# Mutations in an antibody Fv modelled against inosine-5'-monophosphate dehydrogenase

The target was an archaeal inosine-5'-monophosphate dehydrogenase, with the sequence: MKVREMMSRPIITEDGDTIVTKIAEDMDELGVGSVVITSEGKPAGIITERDIALKVLLKDRRASEVKAKEIMAFPLVTIEAETSVDEACKLAARKRIKRLPVVEKGMLVGIVSIRDLLTRKPEYVREFYF

The starting Fv, numbered sequentially along each chain, was: VH: EVQLVESGGGLIQPGGSLRLSCAASGLIIHLGWASWVRQAPGKGLEWVSVILPLGDTVYADSVKGRFTISRDNSKNTLYLQMNSLRAEDTAVYYCARWVPHKDSWGQGTLVTVSS VL: DIQMTQSPSSLSASVGDRVTITCQASQDVSRFLNWYQQKPGKAPKLLIYDATKLQTGVPSRFSGSGSGTDFTFTISSLQPEDIATYYCQQTYSLETTFGQGTRLEIK

The two are predicted to dock like this:
Amino acid sequence: MKVREMMSRPIITEDGDTIVTKIAEDMDELGVGSVVITSEGKPAGIITERDIALKVLLKDRRASEVKAKEIMAFPLVTIEAETSVDEACKLAARKRIKRLPVVEKGMLVGIVSIRDLLTRKPEYVREFYF
Amino acid sequence: EVQLVESGGGLIQPGGSLRLSCAASGLIIHLGWASWVRQAPGKGLEWVSVILPLGDTVYADSVKGRFTISRDNSKNTLYLQMNSLRAEDTAVYYCARWVPHKDSWGQGTLVTVSS
Amino acid sequence: DIQMTQSPSSLSASVGDRVTITCQASQDVSRFLNWYQQKPGKAPKLLIYDATKLQTGVPSRFSGSGSGTDFTFTISSLQPEDIATYYCQQTYSLETTFGQGTRLEIK
Repeated sequence: MKVREMMSRPIITEDGDTIVTKIAEDMDELGVGSVVITSEGKPAGIITERDIALKVLLKDRRASEVKAKEIMAFPLVTIEAETSVDEACKLAARKRIKRLPVVEKGMLVGIVSIRDLLTRKPEYVREFYF
Repeated sequence: EVQLVESGGGLIQPGGSLRLSCAASGLIIHLGWASWVRQAPGKGLEWVSVILPLGDTVYADSVKGRFTISRDNSKNTLYLQMNSLRAEDTAVYYCARWVPHKDSWGQGTLVTVSS
Repeated sequence: DIQMTQSPSSLSASVGDRVTITCQASQDVSRFLNWYQQKPGKAPKLLIYDATKLQTGVPSRFSGSGSGTDFTFTISSLQPEDIATYYCQQTYSLETTFGQGTRLEIK
């Protein structure tokens, strides 16, 4: 089974100068848990709901005054669409990453979550939760 | 309140050029896949082109080298530049935007390529 | 290029009938298949995505099944407003393709 078969599409992206309020609005309106952040039109990082909670809310910052680039996780770790789910689990475990943007023919086409990967490869649960 | 409105269609001679526009309101055109789909009179749907959120573009073989998809994020507008038009390009052209849960379509603009 | 073949190309049925339309892909497209409804003079409307998932606001009489190369679209009890042409679309490739359509009429 390949990553392409597990990924969600399309990805949602925003520029690094976008305020976090807009990032949260995208998550709510589109039902997504992460947004890829760009710098000069190139993928640069990723923001998850957890990042907003820990880097904005926990720090008692106003989301309207925080730019996406200030809280994004970087560098961005991506995976090829044709990569096996097993290899994807190994990479995500090694990097301790819960979201992997997916690339096909040099284009960012989707995103796969560790939750989806673990439904297929439960032997990796220990690497993420213990 | 969500609308995609195509414009720029019309009658053009073979070999000519047209530029179609699709103005979006109530949705953001670059947040998902934005595409052009055409339908010749009495025929089925044919995908033409897509632009991805980061600006990457893909084209149907029938239009490669002749058509260019683009967008202006500040105007929330999708474009299709059509060059070297042929009779077989005669169709209603729809713009569409797809996000994880839903699609949005315009009502189309007619392009007629005829002498 | 991935070719999508629909059957039948047209069909007539009575209100209340169960209607089945099939779509066959020229290669394995996994679950990446959509079903659209297009009423005369209107833009297409997405009914089913990822082969089986019902779009929000679409009546439950519509359903989809299948994966790989063979897909089925079903209307469990045909209603008068279901007069339309129906299209499948593979989205496995970015170079997406539609079936030729199935025209549905009421007897």

None of these binders was made or assayed, and all structures and binding effects are predictions.

## Heavy L52P + light Y92E

The predicted affinity of the heavy L52P + light Y92E mutant was far lower than that of the starting design. Heavy L52, in CDR-H2, had rested against target M107, while light Y92, in CDR-L3, had lain against target R4 and hydrogen-bonded to it through its own backbone. The mutant could not be placed reliably on the target, so its contacts are unknown. Proline may have distorted CDR-H2, or glutamate may have been a poor substitute for the aromatic ring. The starting design was retained.

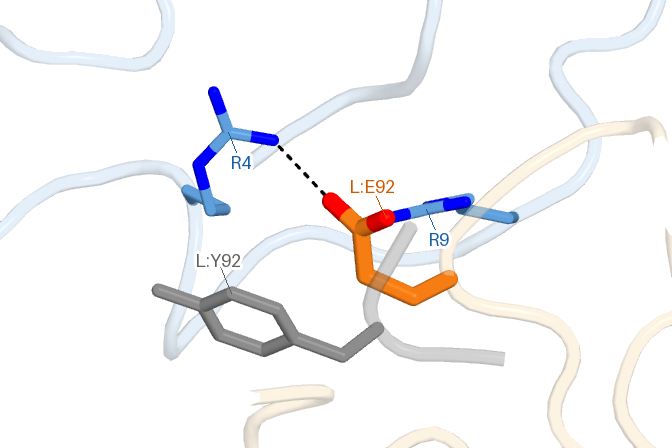
Light Y92E beside target R4 and R9, with the old side chain in gray, the new one in orange and target residues in blue. Here and below, any dashes link polar atoms that lie close in one sampled model; only those that persist from model to model count as bonds in the text.

## Heavy L31M + light T91E

With heavy L31M + light T91E, the modelled interaction remained about as strong as in the starting design. In CDR-H1, methionine kept the leucine's hydrophobic contacts with target I12 and L30 but no longer reached D26. In CDR-L3, glutamate preserved the backbone hydrogen bond to target R9 but lost the one made by the threonine side chain, and formed no salt bridge in return. Neither mutation was carried forward.

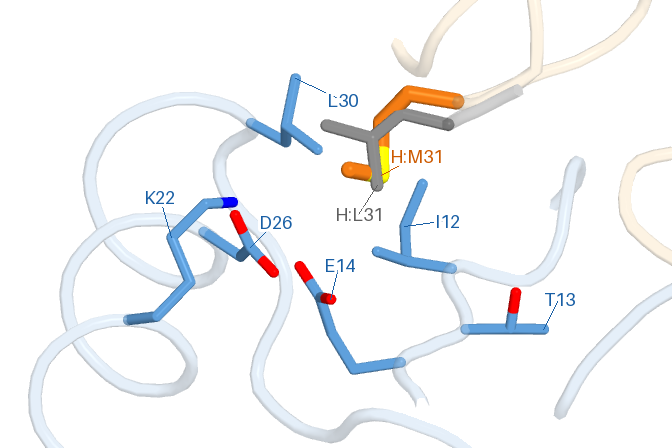
Heavy L31M with target I12, D26, L30 and neighbouring residues.

## Heavy P53N + heavy H101K

The heavy P53N + heavy H101K form was predicted to grip the target more tightly than the starting design. In CDR-H2, proline had only grazed target I11 and T13, whereas asparagine hydrogen-bonded to the I11 backbone and packed against T13. An amide side chain can satisfy an exposed main-chain group, as a proline ring cannot. In CDR-H3, lysine stayed as marginal to target L30 and G31 as histidine had been. Elsewhere, heavy W33 gained contact with target V109, and heavy L54 with target T38. The contacts pointed to the asparagine, although this pair alone could not establish its role. The mutant became the best design so far.

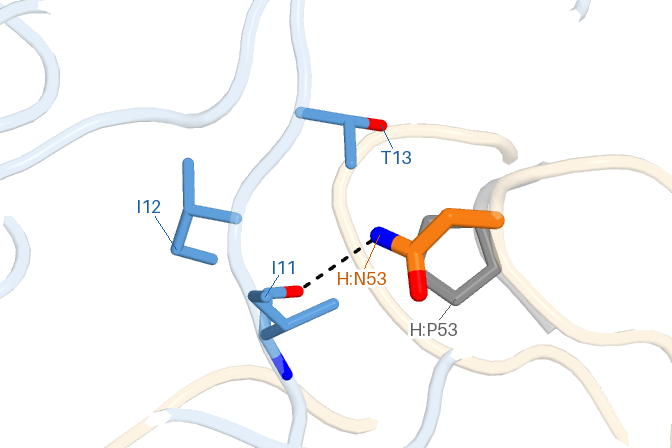
Heavy P53N with target I11, I12 and T13.

## Heavy G32N + heavy D56S

The heavy G32N + heavy D56S mutant was computed to be a far worse binder than the best design so far. Heavy G32, in CDR-H1, had been at the fringe of target P10 and I11, and heavy D56, in CDR-H2, had lain against target M107. No dependable bound arrangement emerged for the mutant. Glycine may have allowed a close approach or a loop conformation that asparagine could not, but serine may also have contributed. Both mutations were discarded.

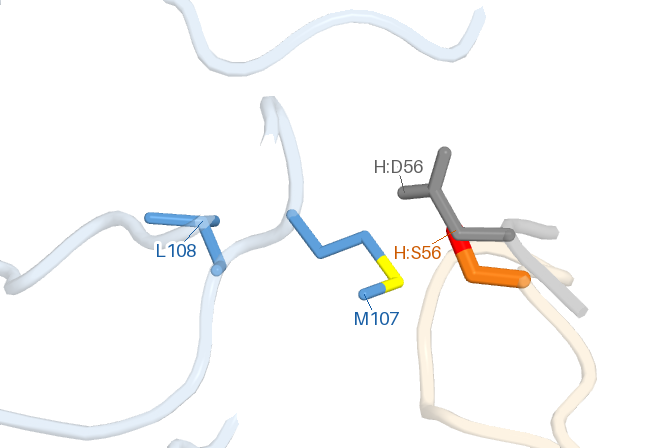
Heavy D56S with target M107 and L108.

## Light F32Y

Predicted binding stayed about level with the best design so far on introducing light F32Y. This CDR-L1 ring packed against target R4, E5 and R9 as either residue, and the tyrosine hydroxyl added hydrogen bonds to the backbone of R4 and E5. These may have done little more than replace bonds to water. Phenylalanine was kept.

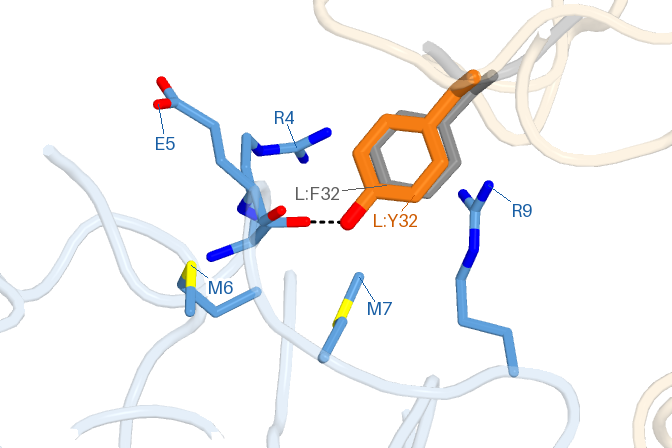
Light F32Y with target R4, E5, M6, M7 and R9.

## Heavy W98R

The heavy W98R mutant had a higher predicted affinity than the best design so far. Tryptophan at this CDR-H3 position had packed against target P10, and arginine maintained that contact, as its long aliphatic stem allows. It also brought a positive charge close to target R9, which would ordinarily be unfavourable, so the contacts did not explain the gain. The mutation joined heavy P53N + heavy H101K in the best design so far.

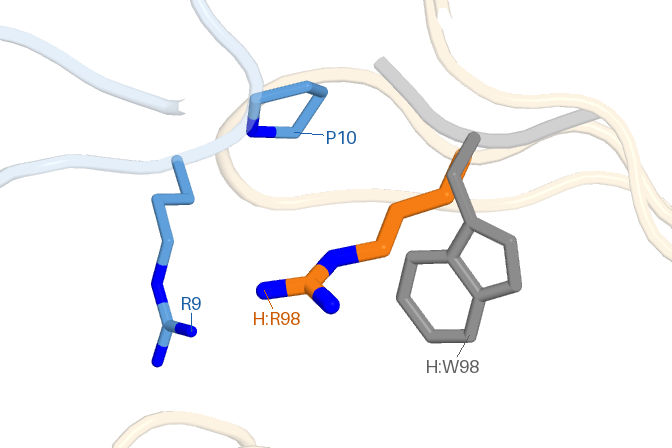
Heavy W98R with target R9 and P10.

## Light F32Y

When light F32Y was made in this new background, the computed interaction was essentially as strong as in the best design so far. Tyrosine retained the phenylalanine's packing against target R4 and E5 and hydrogen-bonded to the backbone of R4, E5 and M7. The ring common to both residues seemed sufficient, and the mutation was again left out.

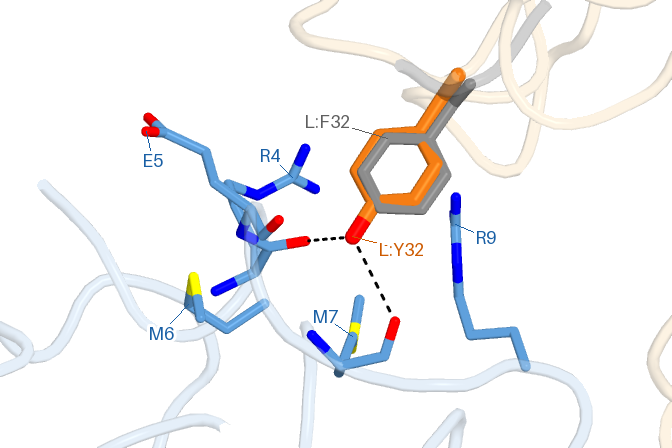
Light F32Y with target R4, E5, M6, M7 and R9.

## Light R31K

The light R31K form was expected to hold the target about as tightly as the best design so far. Arginine, in CDR-L1, had hydrogen-bonded to the backbone of target M7, whereas the shorter lysine made no persistent contact. That bond therefore appeared dispensable, though arginine remained in the design.

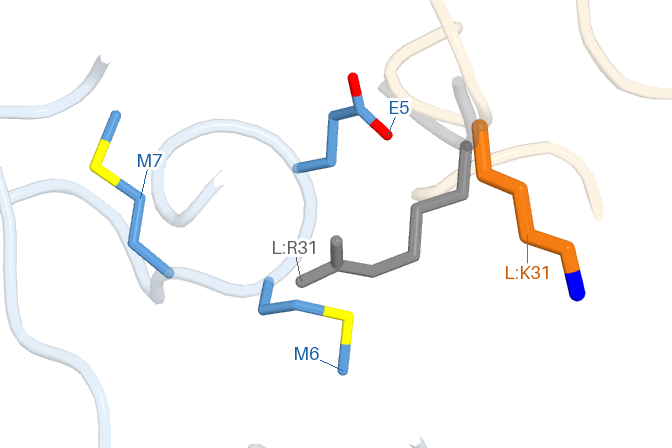
Light R31K with target E5, M6 and M7.

## Light R31K + light F32Y

In the predictions, light R31K + light F32Y was about as good a binder as the best design so far. Lysine gave up the arginine's bond to target M7 and only brushed E5. Tyrosine bonded to the backbone of target R4 and M7 and extended the ring's packing from R4 and E5 to R9, while heavy L54 lost contact with target L108. The mutations were as neutral together as apart, and neither was adopted.

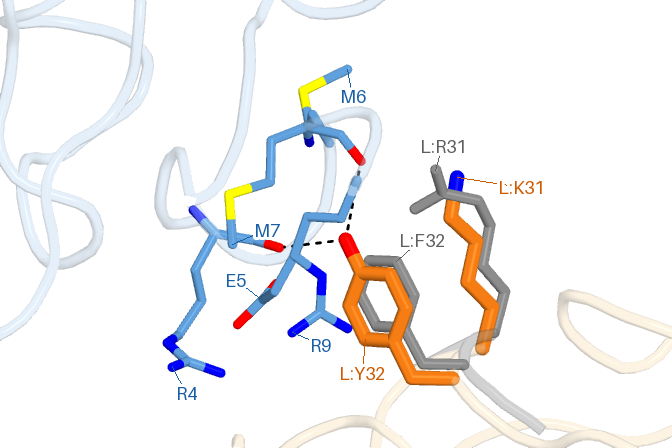
Light R31K + light F32Y with target R4, E5, M6, M7 and R9.

## Heavy N53P

Modelled binding fell below that of the best design so far with the reversion heavy N53P. The hydrogen bond to the target I11 backbone and the packing against T13 gave way to glancing contacts. Heavy R98 also lost its contact with target P10, and light R31 its bond to target M7. This single mutation isolated the value of the asparagine, which probably anchored CDR-H2 and may have helped to seat the other loops. Heavy N53 was retained.

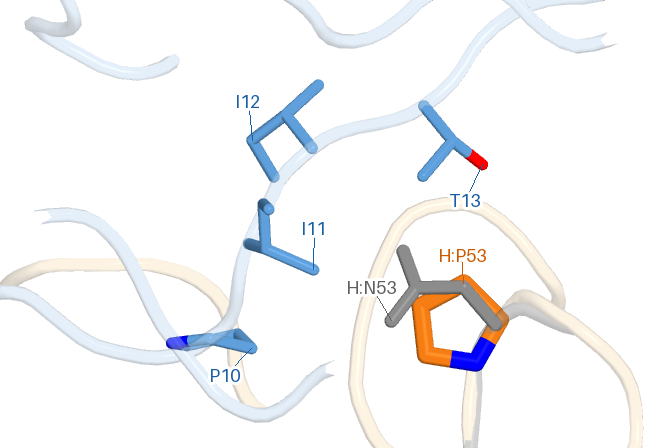
Heavy N53P with target P10, I11, I12 and T13.

## Light S30A

The predicted affinity of the light S30A mutant was about the same as that of the best design so far. Serine, in CDR-L1, had scarcely met target E5, and alanine packed against it. A methyl group against a charged helical residue presumably buried too little surface to matter, and serine stayed.

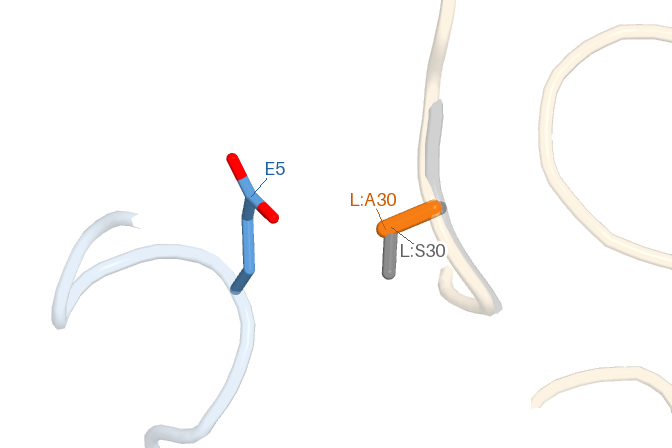
Light S30A with target E5.

## Heavy I28E + light R31K

Heavy I28E + light R31K left the modelled interaction much as it was in the best design so far. In CDR-H1, isoleucine had only skirted target K22. Glutamate formed a salt bridge with that lysine but also approached the acidic target E14 and D26, so attraction and repulsion may have cancelled. Light K31 again lacked the bond to target M7 and just reached E5, and light L94 lost contact with target V109. The pair was not carried forward.

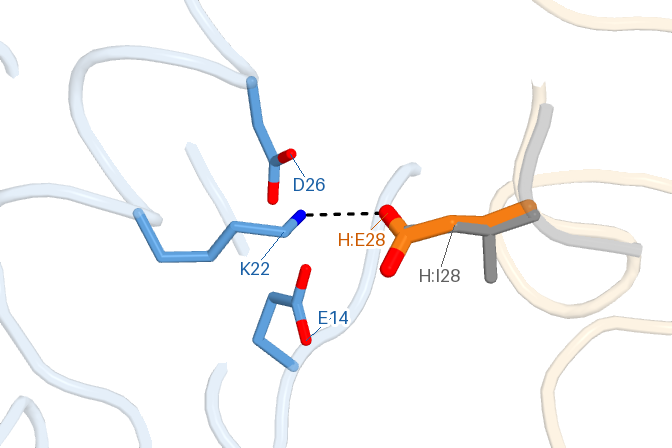
Heavy I28E with target E14, K22 and D26.

## Heavy K102R

The heavy K102R form was computed to grip the target about as firmly as the best design so far. Lysine, in CDR-H3, had made only slight contact with target E29 and L30. Arginine formed a salt bridge with E29 and a hydrogen bond to its backbone, and heavy L31 regained contact with target D26. Charge pairs at the edge of an interface compete with water, which may explain the lack of benefit. Lysine was kept.

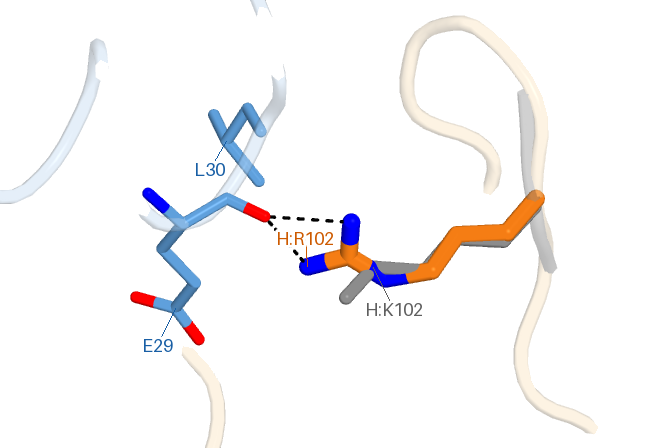
Heavy K102R with target E29 and L30.

## Heavy D56S + heavy R98L

The heavy D56S + heavy R98L mutant was a worse predicted binder than the best design so far. Serine packed against target M107, as aspartate had. Leucine removed the like-charge approach to target R9 but largely lost the packing against P10. Heavy V99 gained contact with target I12, while heavy L54 lost target T13 and heavy V58 lost target M107. Leucine may have been too short to cover P10, which both tryptophan and arginine reached, but the effect could not be separated from that of D56S. Both mutations were rejected.

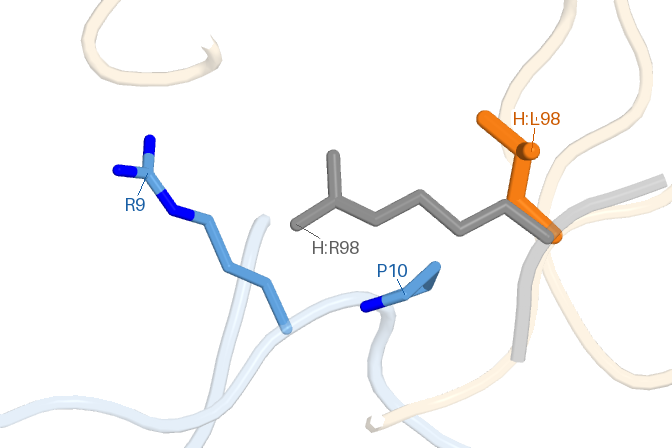
Heavy R98L with target R9 and P10.

## The final design and the preferences of the target

The best design overall carried heavy P53N + heavy W98R + heavy H101K. It had a confidently modelled interface and was predicted to bind better than the starting Fv.

Its sequence was: VH: EVQLVESGGGLIQPGGSLRLSCAASGLIIHLGWASWVRQAPGKGLEWVSVILNLGDTVYADSVKGRFTISRDNSKNTLYLQMNSLRAEDTAVYYCARRVPKKDSWGQGTLVTVSS VL: DIQMTQSPSSLSASVGDRVTITCQASQDVSRFLNWYQQKPGKAPKLLIYDATKLQTGVPSRFSGSGSGTDFTFTISSLQPEDIATYYCQQTYSLETTFGQGTRLEIK

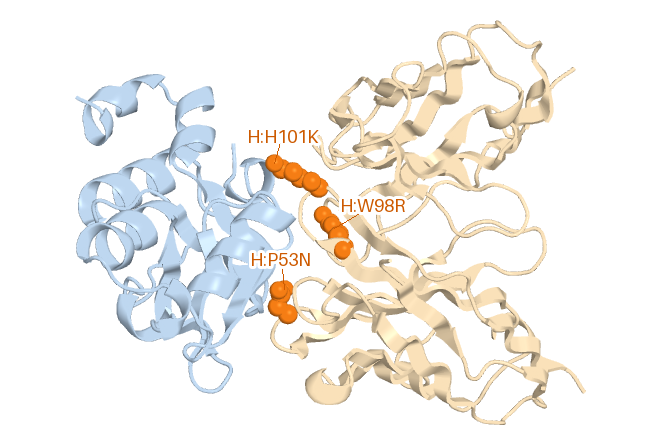
The final complex, with the target in pale blue, the binder in pale orange and the side chains that differ from the start as orange spheres.

The predictions favoured a largely hydrophobic heavy-chain surface with a well-placed polar anchor. Heavy W33, R98 and P100 surrounded target P10, with P100 also reaching I12 and V32, and heavy L31 and V99 covered target L30. Heavy L52, D56 and V58 and light L94 enclosed target M107, while heavy L54 lay against target T13, T38, P43 and L108. These were mostly observed contacts rather than individually tested requirements. The clearest preferences were for asparagine at heavy 53, bonded to the target I11 backbone, and arginine at heavy 98, despite its proximity to target R9. The contribution of heavy K101 was never isolated.

On the light chain, either phenylalanine or tyrosine served at position 32 against target R4 and E5. Light T91 and Y92 used their backbones to bond to target R9, Y92 also engaged R4, and light E95 paired with target K105. Additional hydrogen bonds from light 32 and salt bridges to target K22 or E29 brought no predicted gain.

The predictions argued against proline at heavy 53 and against heavy D56S + heavy R98L. They argued most strongly against heavy L52P + light Y92E and heavy G32N + heavy D56S, although the responsible mutation in each pair remained unresolved.